# Fitting a nanobody to phosphopantetheine adenylyltransferase

The starting nanobody rests its framework and CDR2 against helices of the target, phosphopantetheine adenylyltransferase. CDR1 touches a target loop, while CDR3 reaches across helices, loops and a strand.

Target sequence: MKIAIYPGTFDPVTNGHYDLIKRAACMFEKLVIGVAESPSKATLFSLDERVALLRETCYELPNVSVEGFSGLLVDFATEQNASILVRGLRTTMDFEYEFGLTTMYRRLKPELESLFLTPSEEFAFLSSTLVREVAIHGGEIEQFVPGCVHQAVVAKVKAFKN

Starting nanobody: QVQLVESGGGLVQAGGSLRLSCAASGFTISDYSMAWFRRAPGKEREFVAYIRAKTGKTEYTDSVKGRFTISRDHAKNTVSLQMNSLRPEDTAVYYCAKINVGDSDDLDYWGQGTRVTVSA

Modelled complex:
């Protein structure tokens, strides 16, 4: 039986991410969501906050776990005993980036297979960047994110503006 | 905002050398693994060279091993690719990349590229 990892920054997790998580969770014995540390980037949420929001979002998915990580993805995959790397593809530019990374991963850890999932049509344009930009400019984000994430983003943006 | 700018490309005869440079802004290069990729005419982007965050350990695709050297300069916040013994097959646009494989949402991981042409 196969263990898969799904890595991302998740700042914050969106309904597009959650759709992909649910679909991937049905394919594998275990799915580990890897929340990547961003040491030189100003994220809206800290690593611990992003992990906590994902754990709350995925509460009802019994074979999903959430772990923060730093360093190289292939090392994280080794630590988690994962043989499958799950990635989302939304655009042609995503494909070019992800394909390039696949050639690197094949060199570094040949036993790690990459699996690409496309978004459900309703989430095709949805990204954490869009969510952050809409929220910062006072727009509504409720339809784009899980409920706990909606509340957290609203609170974070309000605190930032004070 | 993350920005990567490649430079140093040009026309060179087979057997010659070029040094590519990648200037990074918006992040500290030693905090991330950095890589060079290339796209030959009519082909997809492929991995060339990689330098690991913190340790500086390097890795190369087989076709360039022994000829290319990736390095970084923390003071200038740059990554370089020294390309020796160039071959016509090395003709491509070369891209610098910040390796943050956890976030496919973000499209700021490539530079614009610098063109290298190796004439027979």
């Amino acid at each position: 039986m196969k263990i898969a990892i799904y890595p991302g920054t998740f700042d914050p997790v969106t309904n597009g991410h959650y759709d992909l998580i649910k679909r991937a969770a049905c394919m594998f014995e275990k799915l580990v969501i890897g929340v990547a540390e961003s040491p030189s980037k100003a994220t809206l949420f800290s690593l611990d906050e992003r992990v906590a929001l994902l754990r709350e979002t995925c509460y009802e998915l019994p074979n999903v776990s959430v772990e923060g990580f730093s360093g190289l993805l292939v090392d994280f995959a080794t630590e988690q005993n994962a043989s499958i790397l799950v990635r989302g593809l939304r655009t042609t530019m995503d494909f070019e980036y992800e394909f390039g990374l696949t050639t690197m991963y094949r060199r570094l850890k040949p036993e790690l297979e990459s699996l690409f999932l496309t978004p459900s049509e309703e989430f095709a344009f949805l990204s954490s960047t869009l969510v952050r930009e809409v929220a910062i400019h006072g727009g509504e984000i409720e339809q784009f994110v899980p409920g706990c994430v909606h509340q957290a983003v609203v609170a974070k943006v309000k605190a930032f503006k004070n | 905002q993350v920005q990567l700018v490649e430079s140093g490309g040009g026309l060179v005869q087979a057997g010659g050398s070029l040094r590519l440079s990648c200037a990074a802004s918006g992040f500290t290069i030693s905090d991330y693994s950095m890589a060079w990729f290339r796209r030959a005419p009519g082909k997809e982007r492929e991995f060339v060279a990689y330098i690991r965050a913190k340790t500086g350990k390097t890795e190369y695709t087989d076709s360039v091993k022994g000829r290319f050297t990736i390095s970084r300069d923390h003071a200038k916040n740059t990554v370089s690719l020294q390309m020796n013994s160039l071959r016509p097959e090395d003709t491509a646009v070369y891209y610098c990349a910040k390796i943050n494989v956890g976030d496919s949402d973000d499209l700021d991981y490539w530079g614009q590229g610098t063109r290298v042409t190796v004439s027979a």

Numbering is sequential along each chain, and edits always refer to the nanobody. All structures and outcomes here come from computation, not experiment.

## 1. V101K

V101 packs against target L73, and its backbone hydrogen-bonds to target R87, so what does V101K do?

The modelled interaction is about the same, and the parent sequence stays. Lysine only grazes target A36, E37 and F69 through G71, suggesting that valine is not essential.

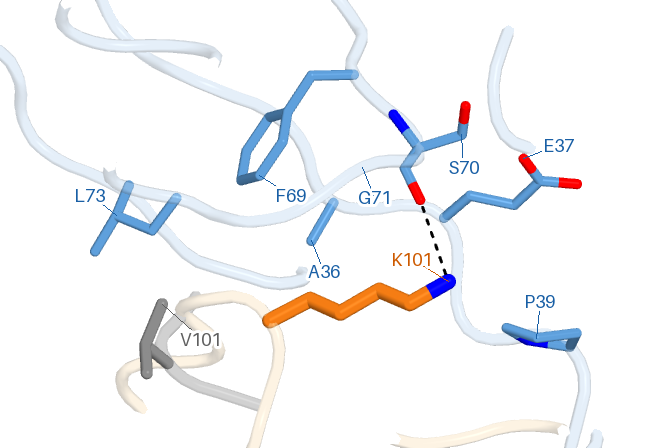
V101K near target A36, F69 and L73, with the old side chain gray, the new one orange and target residues blue. Throughout, dashed lines are the polar contacts of just the one model drawn; the text counts only contacts that most of the models share.

## 2. D31N

D31 rests on target P39; does removing its charge with D31N matter?

It makes little difference in silico and is not kept. Asparagine holds the same contact, so the charge seems dispensable.

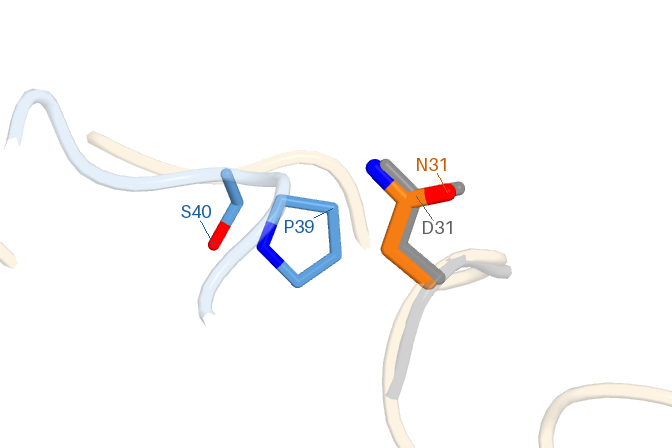
D31N beside target P39 and S40.

## 3. D31Y, S33L, V101F, D103Y

What if D31Y, S33L, V101F and D103Y enlarge residues that touch target P39, L72 (faintly), L73 and T9, respectively?

The combination underperforms in silico and is dropped. No reliable pose emerges. Crowding is possible, but no single edit can be blamed.

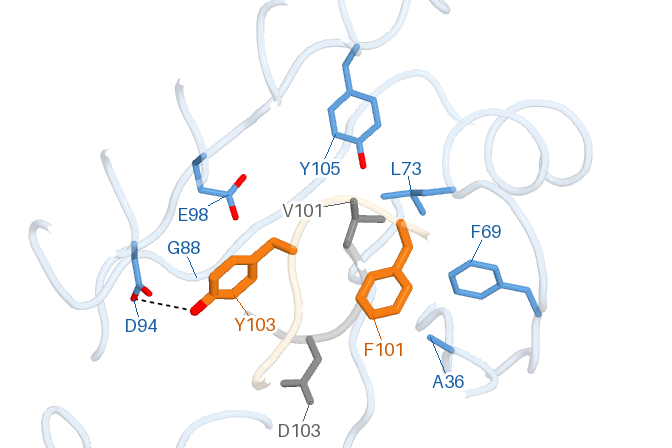
V101F and D103Y with target F69, L73, D94 and E98.

## 4. E59Y

E59 in CDR2 forms a salt bridge with target R107 and leans on target L108, so how does E59Y fare?

The modelled interaction gets weaker, and glutamate stays. The variant cannot be placed with confidence, perhaps because a bulky neutral ring complements arginine less well than an acid.

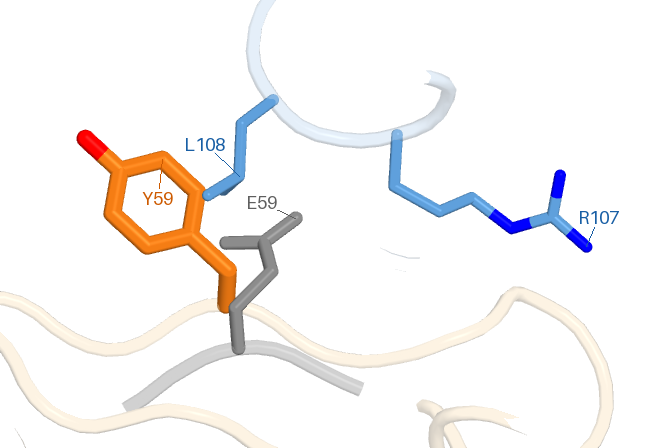
E59Y beside target R107 and L108.

## 5. R52L

R52 lies against target L72 and pairs with target D75; what follows from R52L?

This edit underperforms in silico and is discarded. Its pose is uncertain, but leucine cannot form a salt bridge, which may explain the loss.

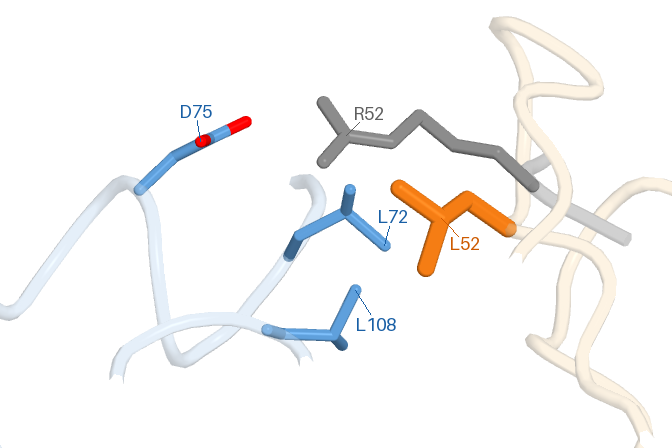
R52L near target L72, D75 and L108.

## 6. V101A

What happens when V101A trims the valine lying against target L73?

The predicted result is level with the parent sequence, which stands. Alanine touches target F69 and L73 and makes a backbone hydrogen bond to target G8, so a small side chain apparently suffices.

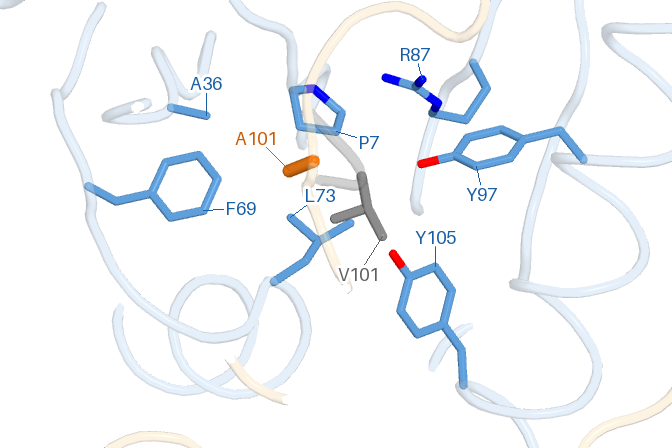
V101A among target P7, F69, L73 and R87.

## 7. L107Y

L107 in CDR3 sits on target M93; what does L107Y change?

The modelled interaction gets stronger, making this the parent sequence. Tyrosine lies along target D94, Y97 and E98 and hydrogen-bonds to that glutamate, while binder Y109 picks up target M93 and D94. A ring with a polar tip probably suits this aromatic, acidic helix.

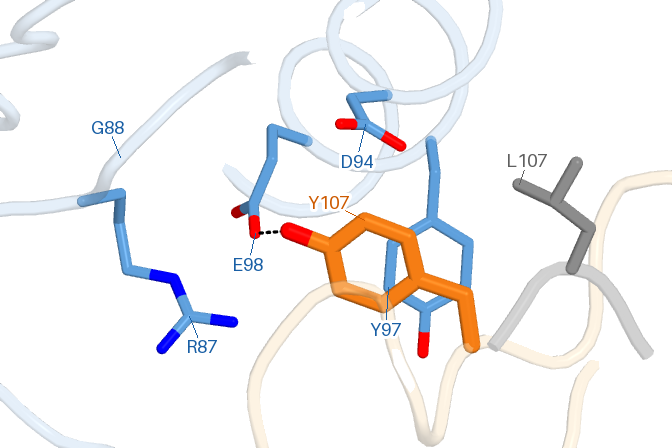
L107Y near target D94, Y97 and E98, with the old binder laid onto the new pose.

## 8. N100H

N100 only brushes target Y97 and L101, so does N100H register?

It outperforms the parent sequence in silico and is carried forward. Histidine merely skims target T9, E37, S38 and Y97. Binder V101 gains target P7, but hydrogen bonds to target R87 and S128 disappear. The contacts do not explain the gain.

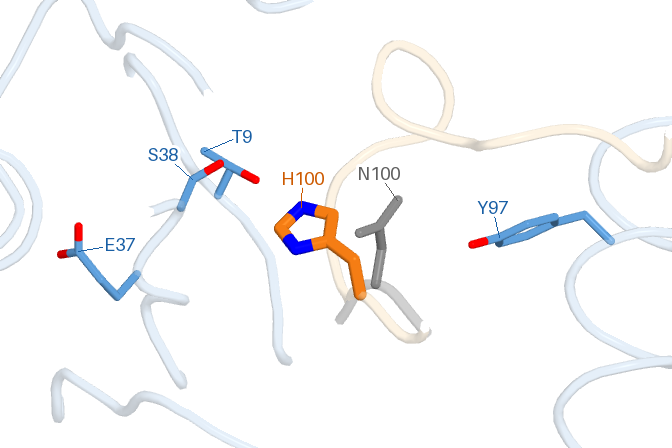
N100H near target T9, E37, S38 and Y97.

## 9. Y32S

Y32 in CDR1 covers target P39 and S40 and hydrogen-bonds to the latter; what comes of Y32S?

A weaker modelled interaction results, so tyrosine stays. Serine makes no lasting contact, probably being too short to reach the loop, and binder Y109 also loses its hold.

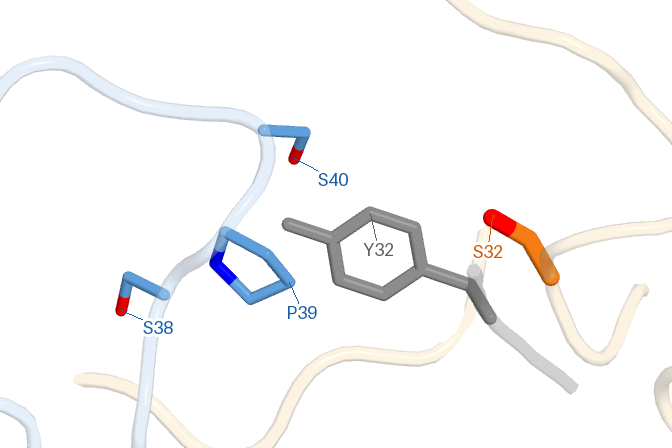
Y32S beside target S38, P39 and S40.

## 10. S104Y

How does S104Y fare, given that this CDR3 serine hydrogen-bonds to target R90?

It underperforms in silico and is set aside. The ring packs against target G88 and R90, but binder W110 loses contact with target E96 and G100. Fitting the ring may shift the binder unfavorably.

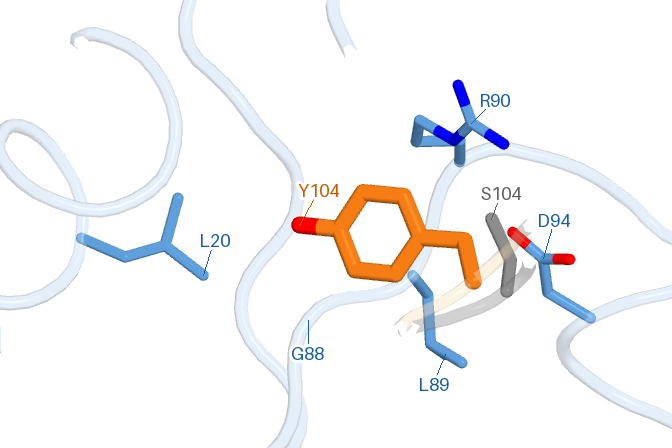
S104Y near target G88, L89 and R90.

## 11. H100D, S104Y, D105Q, Y109N

H100 makes only light contacts, S104 hydrogen-bonds to target R90, D105 to target T129, and Y109 meets target M93, D94 and Y97. What do H100D, S104Y, D105Q and Y109N do together?

The modelled interaction gets far stronger, and this becomes the parent sequence. Y104 lies along target G88, L89 and R90, and Q105 against target Y97 and E98. D100 grazes target S38 and S40, while N109 has no stable partner. Binder R45 also gains target Y97.

No edit can take the credit alone. Since S104Y lost by itself, its companions may either make room for it or outweigh its cost.

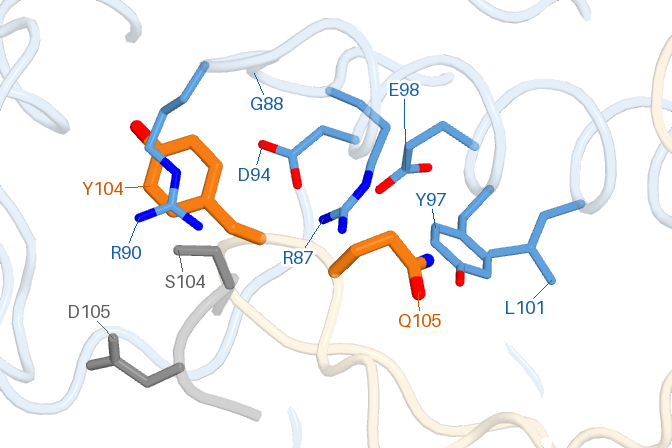
D105Q and S104Y near target G88, R90, Y97 and E98, with the old binder laid onto the new pose.

## 12. S33M

S33 hardly reaches target L72; what does the longer side chain of S33M bring?

The variant underperforms by a wide margin in silico and is dropped. Methionine contacts target L72 and M104, but binder Y50 loses target L72 and binder E59 loses target L108. It may displace neighbors that already cover this hydrophobic patch.

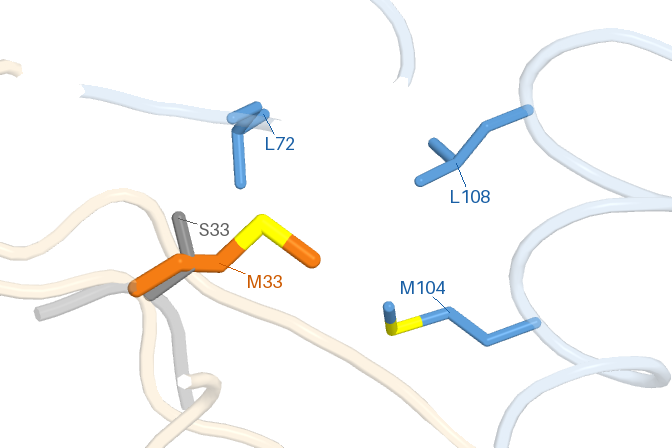
S33M near target L72, M104 and L108.

## 13. V101Q, D103S, Y104S, Y107L

V101 touches target P7 and L73, and D103 hydrogen-bonds to target T9, F10, H17 and S128. Y104 covers target G88 through R90, and Y107 meets target M93, D94 and Y97. Where do V101Q, D103S, Y104S and Y107L lead?

The modelled interaction gets much weaker, so none is kept. Q101 hydrogen-bonds to target L73 and Y105, S103 to target T9 and K41, and S104 to target R87 and E98. L107 retains only target Y97. The new bonds apparently cannot replace the lost rings and aspartate network, though individual effects cannot be separated.

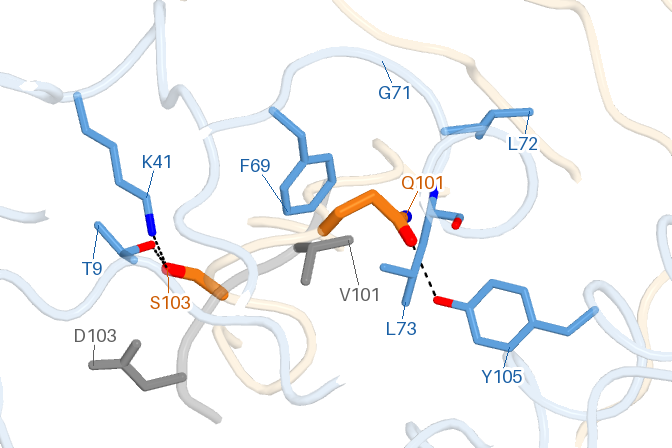
V101Q and D103S with target T9, K41, L73 and Y105.

## 14. Y104R

What if Y104R puts a positive charge where tyrosine lines target G88, L89 and R90?

It falls far behind in silico, and tyrosine stays. Arginine forms salt bridges with target D94 and E98 but sits close to target R87 and R90, while binder R45 loses target Y97. Repulsion and lost packing probably outweigh the new pairs.

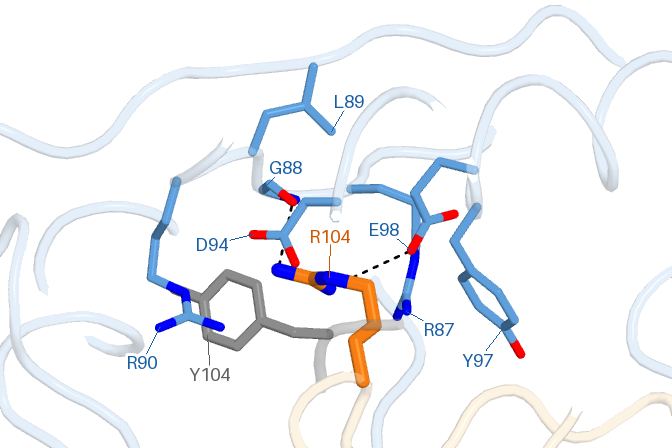
Y104R among target R87, R90, D94 and E98.

## 15. Y32L, G102A, D103R, Y107N

Y32 holds target P39 and S40, the G102 backbone bonds to target R87, D103 has its network around target H17, and Y107 rests by target D94. How do Y32L, G102A, D103R and Y107N perform?

Together they greatly underperform in silico, leaving the parent sequence unchanged. L32 keeps only target P39, A102 skims target T9 and K41, and N107 makes no steady contact. R103 pairs with target E98 but approaches the positive target R87. Any of these changes could contribute.

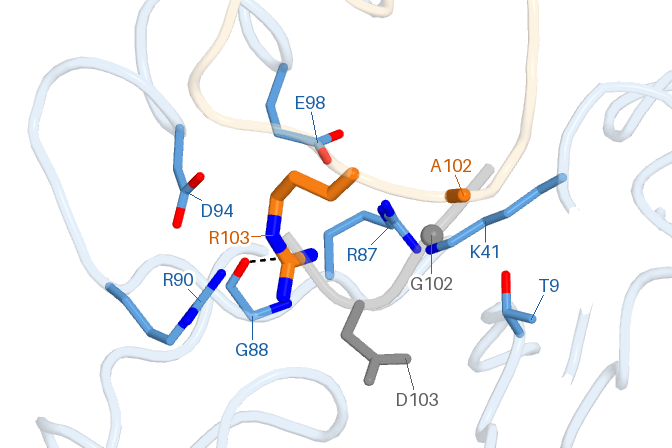
D103R and G102A near target T9, K41, R87 and E98, with the old binder laid onto the new pose.

## What the predictions favor

The best design comes from step 11 and far outperforms the start in silico, with a confidently predicted interface.

Final nanobody: QVQLVESGGGLVQAGGSLRLSCAASGFTISDYSMAWFRRAPGKEREFVAYIRAKTGKTEYTDSVKGRFTISRDHAKNTVSLQMNSLRPEDTAVYYCAKIDVGDYQDYDNWGQGTRVTVSA

It differs from the start by N100D, S104Y, D105Q, L107Y and Y109N, all in CDR3.

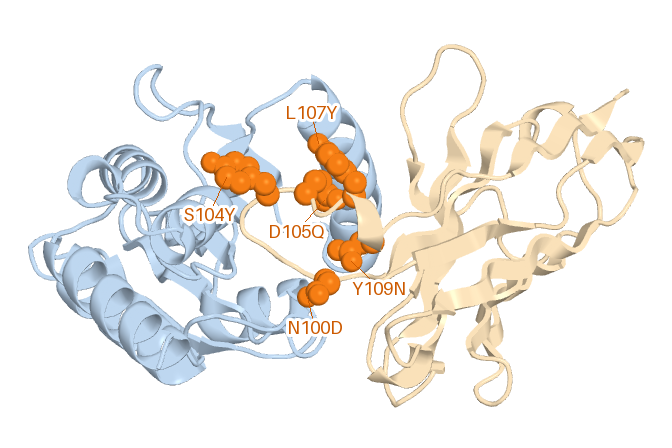
The final complex, with the target pale blue, the binder pale orange and changed side chains as orange spheres.

The predictions favor binder tyrosines at 32, against the target P39–S40 loop, and at 107, along the helix bearing target D94 and Y97. In CDR2 they favor charged residues, with R52 facing target D75 and E59 beside target R107.

In the final CDR3, tyrosine is much preferred to arginine at 104. D103 supplies hydrogen bonds and Q105 adds packing, though neither was tested alone. The unedited aromatics F37, F47, Y50 and W110 cover the helical surface from target Y97 to L108.

Binder position 31 tolerates asparagine, and 101 alanine or lysine, at least in the starting design. The predictions argue against lengthening S33 to methionine, shrinking Y32, removing those CDR2 charges, or placing a positive side chain near target R87 and R90.